Engineer: The target is prefoldin from Dacrymycetaceae, possibly just one domain of it: MSGLSDDTLHKVLQQIQARTVAAQRELSLVRAQIAASERARKISQLTSGEISALPEGEVVRVYRGVGKMFVQEPRKVMERSLEVQEKDIEEELQALNKKAKRLEDEYQRTQGQLRDIFHSQQQS

The starting minibinder is: SDDPRVVTETFAEGGDTRVIVVHSDDPDLPPIVIVNVPPGEDFDPDDLDLPDNAIVIVKFLPQ

Modelled complex:
Amino acid sequence: MSGLSDDTLHKVLQQIQARTVAAQRELSLVRAQIAASERARKISQLTSGEISALPEGEVVRVYRGVGKMFVQEPRKVMERSLEVQEKDIEEELQALNKKAKRLEDEYQRTQGQLRDIFHSQQQS
Amino acid sequence: SDDPRVVTETFAEGGDTRVIVVHSDDPDLPPIVIVNVPPGEDFDPDDLDLPDNAIVIVKFLPQ
């Protein structure tokens, strides 16, 4: 049974609704970031696959842009930088997924609070 | 992959030289250009009008 006054109840409901909207908005942004990082991982994997598919005897030159010119870079240096890049992407995805889970839990918590208030009002 | 946001493009240039461009919507990722050079030919990445941050992989095809 709720013992809240009508004015206090409206303020509590407004606070819970504000937190729900904030959690939903931030979750939408985090999910967009997850999607972008998954695309980056896919591109990194495709690039690594193209380089790895070459036989060791095949002549390959790798260039990286530096200012207005391209500088040759050893194949193994490029392969190593792609491995580091993929590890960085995986770490970012792990952090984003944890943040998404925290936001999902916040959303579920605010929905539970609304449900409890609704049931309290029905018992009056 | 069936993700519509990952695009791999292949361009035919000069009939014998093939250029493959791998890019995404993320501007922080460098474009990756793969060039297949026919036997006996040479290639200079400065001949392409590429962004300053591009990575170019040149494969010299065997005879």

Analyst: All structures and verdicts on binding here are computed, and none has been checked by experiment.

Engineer: What does p.Asp46Asn do, in a binder loop?

Analyst: It is predicted to be beneficial and gives the new incumbent. Asp46 only grazes the target's Met69 and Phe70, whereas Asn46 rests against Phe70 and hydrogen-bonds to its backbone. An amide can donate a hydrogen bond and a charged carboxylate cannot, which probably explains the gain.

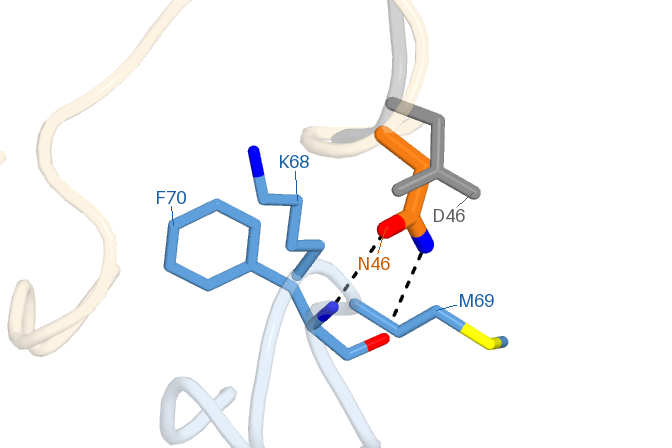
The p.Asp46Asn edit near the target's Lys68, Met69 and Phe70, with the old side chain gray, the new one orange and target residues blue. In every panel, a dashed line is a polar contact in that particular model; only those that persist from model to model count as bonds in the text.

Engineer: How about p.Val58Ala with p.Lys59Leu, in the binder's fourth strand?

Analyst: The variant is inferior by the score and is dropped, with no reliable placement on the target. In the incumbent, Val58 pairs backbones with the target's Arg61 and lies against its Tyr63, while Lys59 forms a salt bridge with the target's Glu50. Alanine offers less surface and leucine has no charge, so either could be responsible.

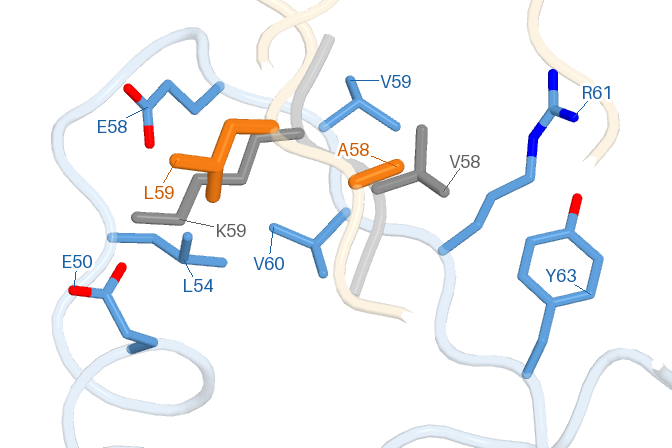
The p.Val58Ala and p.Lys59Leu edits, laid onto the incumbent's pose, near the target's Glu50, Arg61 and Tyr63.

Engineer: And p.Val56Trp with p.Lys59Asn, on that same strand?

Analyst: This is expected to be a weaker binder, and its pose is uncertain, so the incumbent stays. Val56 pairs backbones with the target's Tyr63 and touches its Phe70, where tryptophan may be too large. Asparagine also cannot keep the salt bridge to the target's Glu50. The two effects cannot be separated.

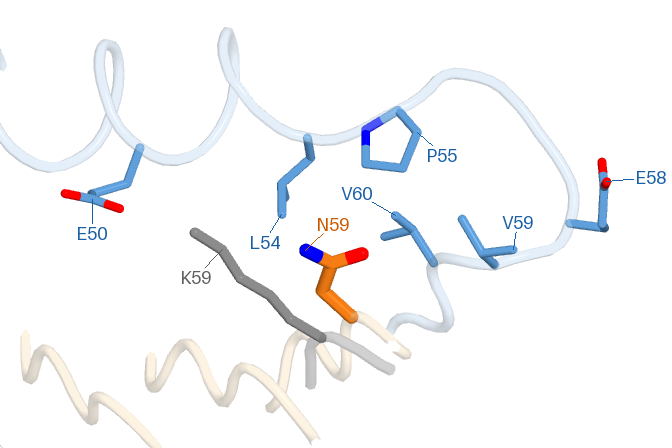
The p.Lys59Asn edit near the target's Glu50, Leu54 and Val60.

Engineer: What about p.Arg5Asp in a loop, plus p.Ile55Thr in the fourth strand?

Analyst: The modelled interface improves, and both edits carry forward. Arg5 sits near the like charge of the target's Arg39; Asp5 keeps the contact without that repulsion. Ile55 only brushes the target's Tyr63, Arg64 and Met78, while the smaller Thr55 settles against Met78. The binder's Asp3 and Asp49 also gain salt bridges to the target's Lys42 and Lys68, respectively. Charge relief is a plausible cause, but neither edit is tested alone.

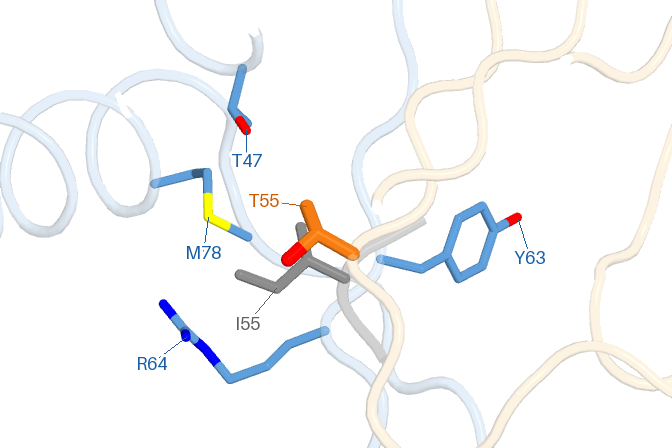
The p.Ile55Thr edit near the target's Thr47, Tyr63, Arg64 and Met78.

Engineer: Next is p.Ile32Tyr in the third strand, with p.Val56Phe in the fourth.

Analyst: The pair is predicted to be strongly deleterious and is discarded; no trustworthy pose emerges. Ile32 lies against the target's helix at Ile43 and Thr47, and Val56 against the target's Tyr63 and Phe70. Aromatic rings may overfill either spot. That would fit the earlier tryptophan at binder position 56, though both variants include a second edit.

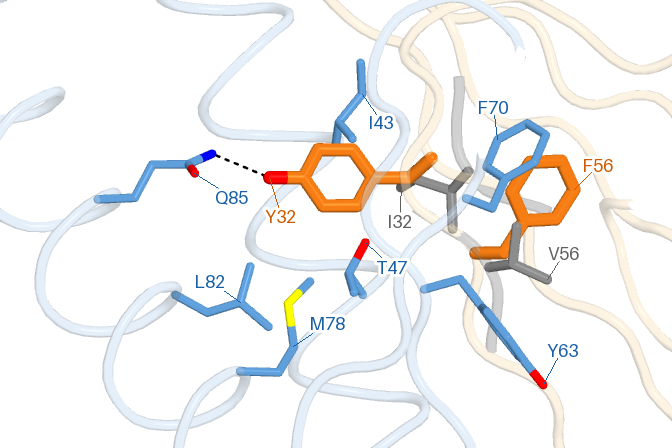
The p.Ile32Tyr and p.Val56Phe edits near the target's Ile43, Thr47, Tyr63 and Phe70.

Engineer: What happens with p.Ile32Leu alone?

Analyst: It is superior by the score and becomes the incumbent. The side chain's contacts shift from the target's Ile43 and Thr47 to its Leu46 and Thr47. The binder's Thr55 also reaches that threonine, although Lys59 loses a hydrogen bond to the backbone of the target's Glu50. Leucine has the same size but branches farther out, which may suit this helix face better.

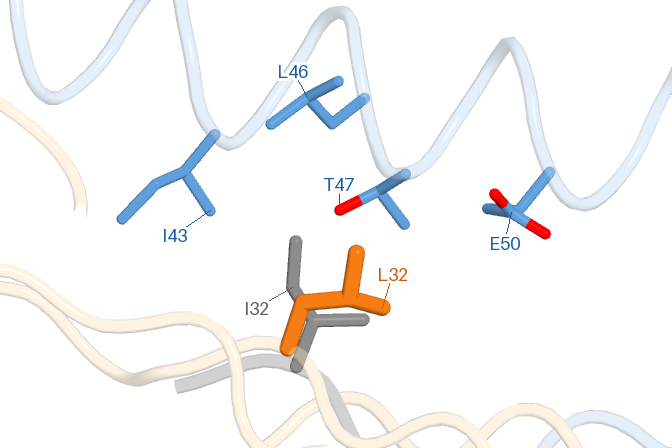
The p.Ile32Leu edit beside the target's Ile43, Leu46, Thr47 and Glu50.

Engineer: And the opposite swap in a loop, p.Leu29Ile?

Analyst: That is predicted to be neutral, so Leu29 stays. Both side chains lie against the target's Arg39, Ala40 and Ile43, suggesting that this patch accepts either branching pattern.

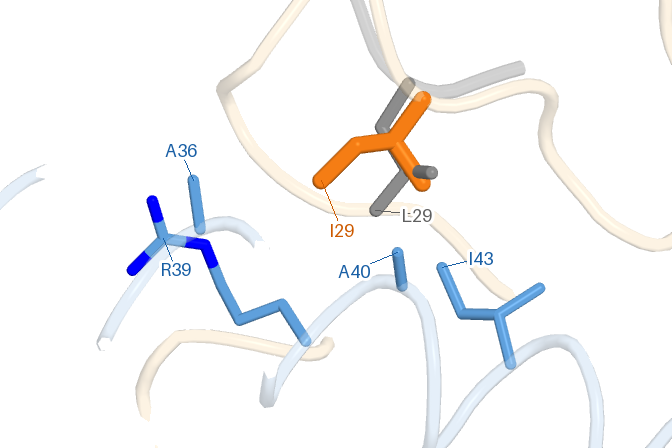
The p.Leu29Ile edit beside the target's Arg39, Ala40 and Ile43.

Engineer: What does reverting with p.Asn46Asp do?

Analyst: The modelled interface deteriorates, and Asn46 is kept. Aspartate loses the hydrogen bond to the backbone of the target's Phe70 and only skims that residue and neighbouring Lys68. Comparisons in both directions now support a hydrogen-bond donor here.

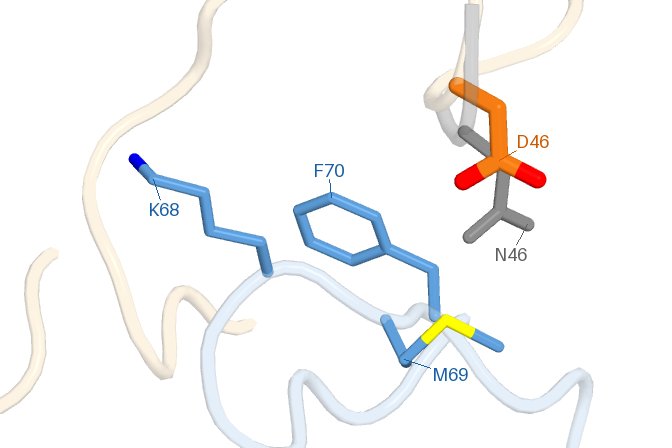
The p.Asn46Asp edit near the target's Lys68, Met69 and Phe70.

Engineer: How does p.Leu50Phe fare, a little further along the binder?

Analyst: It is expected to bind more weakly and is set aside. Both residues touch the target's Phe70, so the ring finds no new partner. Meanwhile, the binder's Asp49 loses its salt bridge to the target's Lys68, and Val56 loses side-chain contact with the target's Tyr63. The extra bulk may displace its neighbours.

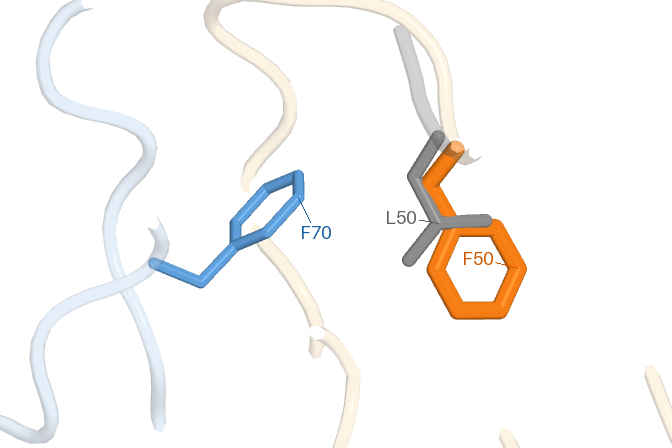
The p.Leu50Phe edit beside the target's Phe70.

Engineer: What of the loop edits p.Asp25Leu and p.Asp52Thr?

Analyst: Together they are predicted to be neutral, and neither is adopted. Asp25 has no steady partner, and Leu25 merely grazes the target's Arg39. Thr52 keeps Asp52's contact with the target's Gly67 but gives up its salt bridge to Lys68. That bridge may be dispensable, or its loss may be offset by a new contact between the binder's Ser24 and the target's Ile43.

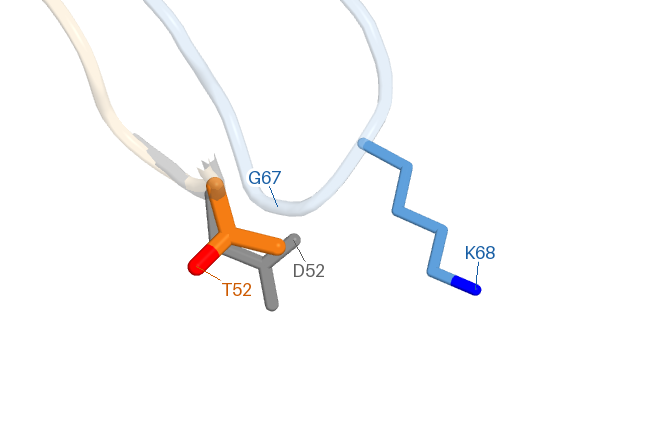
The p.Asp52Thr edit near the target's Gly67 and Lys68.

Engineer: Back in the fourth strand, what does p.Ile57Ala do?

Analyst: It is far inferior by the score, so Ile57 remains. Isoleucine nestles against the target's Ile51 and Val62, which alanine can hardly reach. The binder's Asp49 and Asp52 also lose their salt bridges to the target's Lys68. As this is a lone edit, it suggests that nonpolar bulk here anchors the strand between the target's helix and sheet.

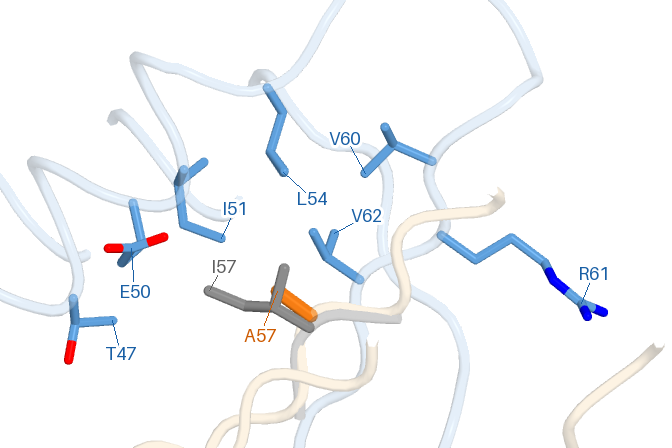
The p.Ile57Ala edit among the target's Ile51, Leu54, Arg61 and Val62.

Engineer: And p.Pro45Phe, in a loop?

Analyst: The edit is predicted to be deleterious and is not kept. Phenylalanine touches the target's Tyr63 and Phe70, just as proline does. However, the binder's Asn46 loses both its hydrogen bond and its close fit to Phe70, and the bridge from binder Asp49 to target Lys68 disappears. Proline's compact, rigid ring probably holds this loop in position.

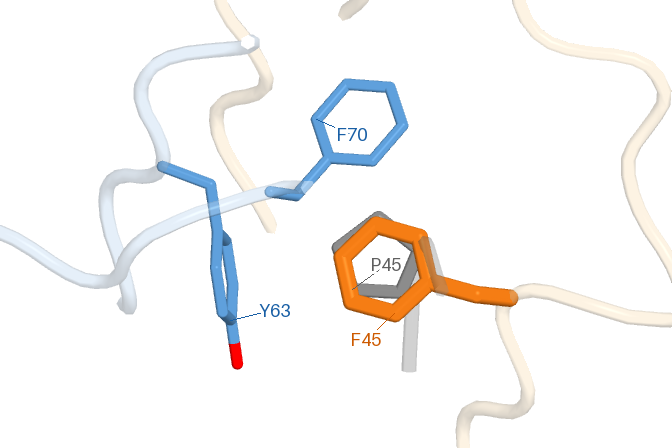
The p.Pro45Phe edit beside the target's Tyr63 and Phe70.

Engineer: What if p.Ser24Ala accompanies p.Leu29Ile, both in loops?

Analyst: The variant is expected to be a stronger binder and takes over as incumbent. Ser24 only brushes the target's Arg39 and Ile43, while Ala24 sits snugly against both; Ile29 keeps leucine's contacts. The binder's Asp26 gains a salt bridge to Arg39, and Val6 reaches the target's Leu46. Since p.Leu29Ile alone is neutral, the alanine is the likelier cause, perhaps because it removes a hydroxyl from a nonpolar contact.

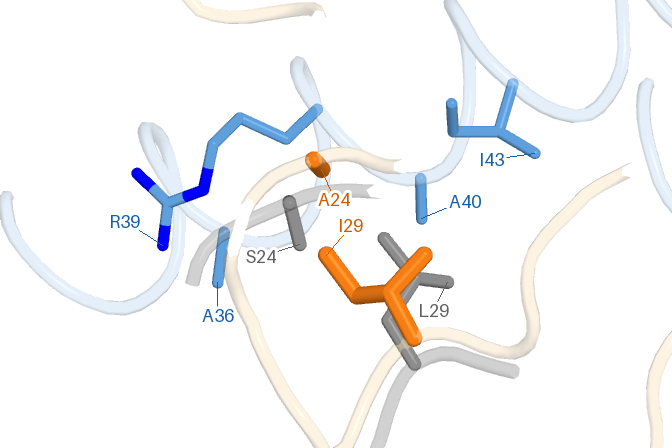
The p.Ser24Ala and p.Leu29Ile edits near the target's Arg39, Ala40 and Ile43.

Engineer: How about p.Asp26Leu with p.Asp52Asn, also in loops?

Analyst: The modelled interface deteriorates, so both aspartates stay. Leu26 loses the salt bridge to the target's Arg39, and Asn52 the one to its Lys68, leaving only glancing contacts. The earlier variant with Thr52 tolerates losing the latter bridge, which hints that Asp26 matters more, though neither edit is isolated.

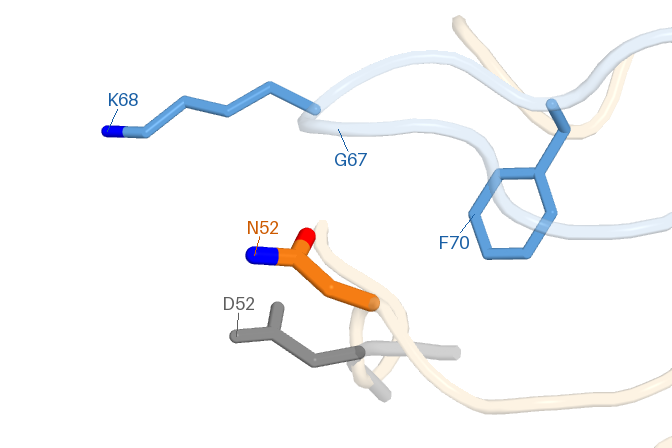
The p.Asp52Asn edit near the target's Gly67, Lys68 and Phe70.

Engineer: What about p.Val7Ile in the first strand, with p.Phe43Val in a loop?

Analyst: The score is essentially unchanged, and the incumbent stands. Binder position 7 has no steady target contact with either side chain. The binder's Phe43 only skims the target's Arg61 and Tyr63, so its ring seems to contribute little. Val43 makes a backbone hydrogen bond to Arg61, with no net gain for the variant.

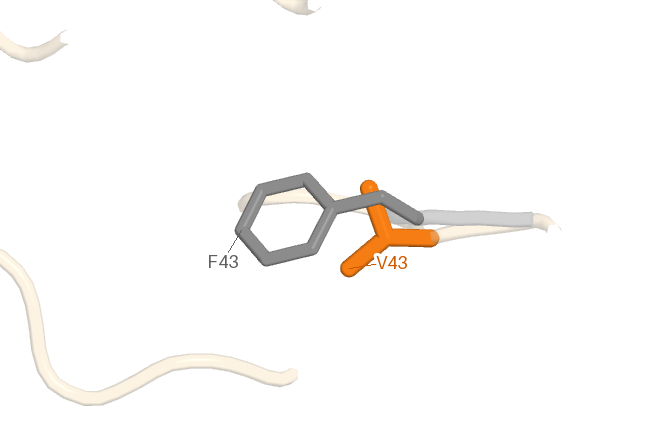
The p.Phe43Val edit, with no target residue close enough to be drawn.

Engineer: And p.Phe43Val paired with p.Ile20Arg, in the second strand?

Analyst: This is also predicted to be neutral and is not carried forward. Ile20 has no lasting target contact, and Arg20 grazes the target's Glu50 without forming a salt bridge. Val43 again hydrogen-bonds through its backbone to the target's Arg61, while the binder's Ala24 slips off the target's Ile43. An opposite charge nearby apparently is not enough.

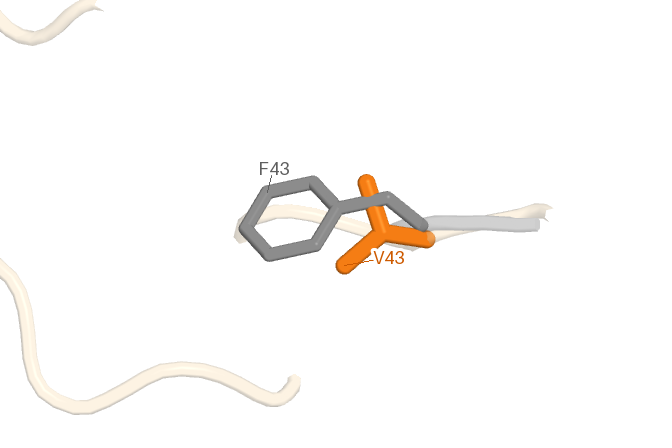
The p.Phe43Val edit in the variant with p.Ile20Arg, with no target residue near enough to be drawn.

Engineer: What do the loop edits p.Ala24Glu and p.Ala54Leu do?

Analyst: A much weaker binder is expected, and both are rejected. Glu24 loses alanine's contacts with the target's Arg39 and Ile43, and the binder's Val6 and Ile29 lose some of their hold on that helix. The binder's Leu54 keeps the backbone hydrogen bond to the target's Gly65 and adds contact with its Phe70. The losses point toward the long, charged glutamate, but leucine cannot be cleared.

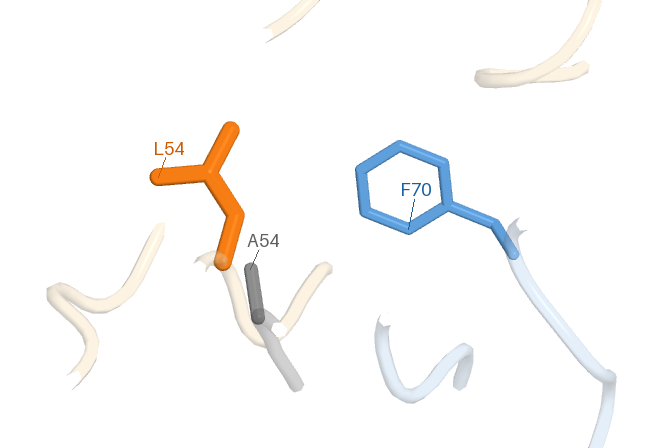
The p.Ala54Leu edit beside the target's Phe70.

Engineer: Which design comes out best overall?

Analyst: The incumbent carrying p.Arg5Asp, p.Ser24Ala, p.Leu29Ile, p.Ile32Leu, p.Asp46Asn and p.Ile55Thr. It is far superior to the start by the score, with a confidently predicted interface. Its sequence is: SDDPDVVTETFAEGGDTRVIVVHADDPDIPPLVIVNVPPGEDFDPNDLDLPDNATVIVKFLPQ

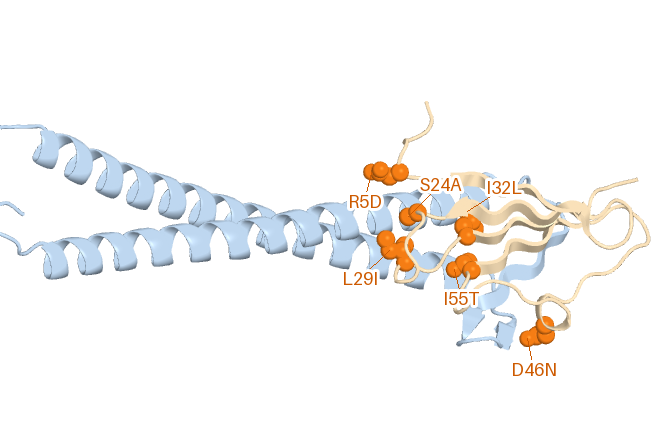
The whole final complex, with the target pale blue, the binder pale orange and side chains that differ from the start as orange spheres.

Engineer: So what does this target want from a binder?

Analyst: The predictions favor a strand whose Val56, Val58 and Phe60 pair backbones with the target's Tyr63, Arg61 and Val59. That strand needs nonpolar bulk at Ile57, and appears to suit compact valines and a positive Lys59 facing the target's Glu50. Around the target's Phe70, the models prefer the binder's rigid Pro45, hydrogen-bond donor Asn46 and aliphatic Leu50.

Along the target's helix, they favor a small Ala24, leucine or isoleucine at binder position 29, and Leu32. Acidic binder residues at 5 and 26 seem to suit the target's Arg39, though that evidence comes from paired edits.

The predictions argue against shrinking Ile57, restoring aspartate at binder position 46, or putting phenylalanine at 45 or 50. Less certainly, they disfavor aromatics at binder positions 32 and 56, glutamate at 24, and removing the charge of Lys59.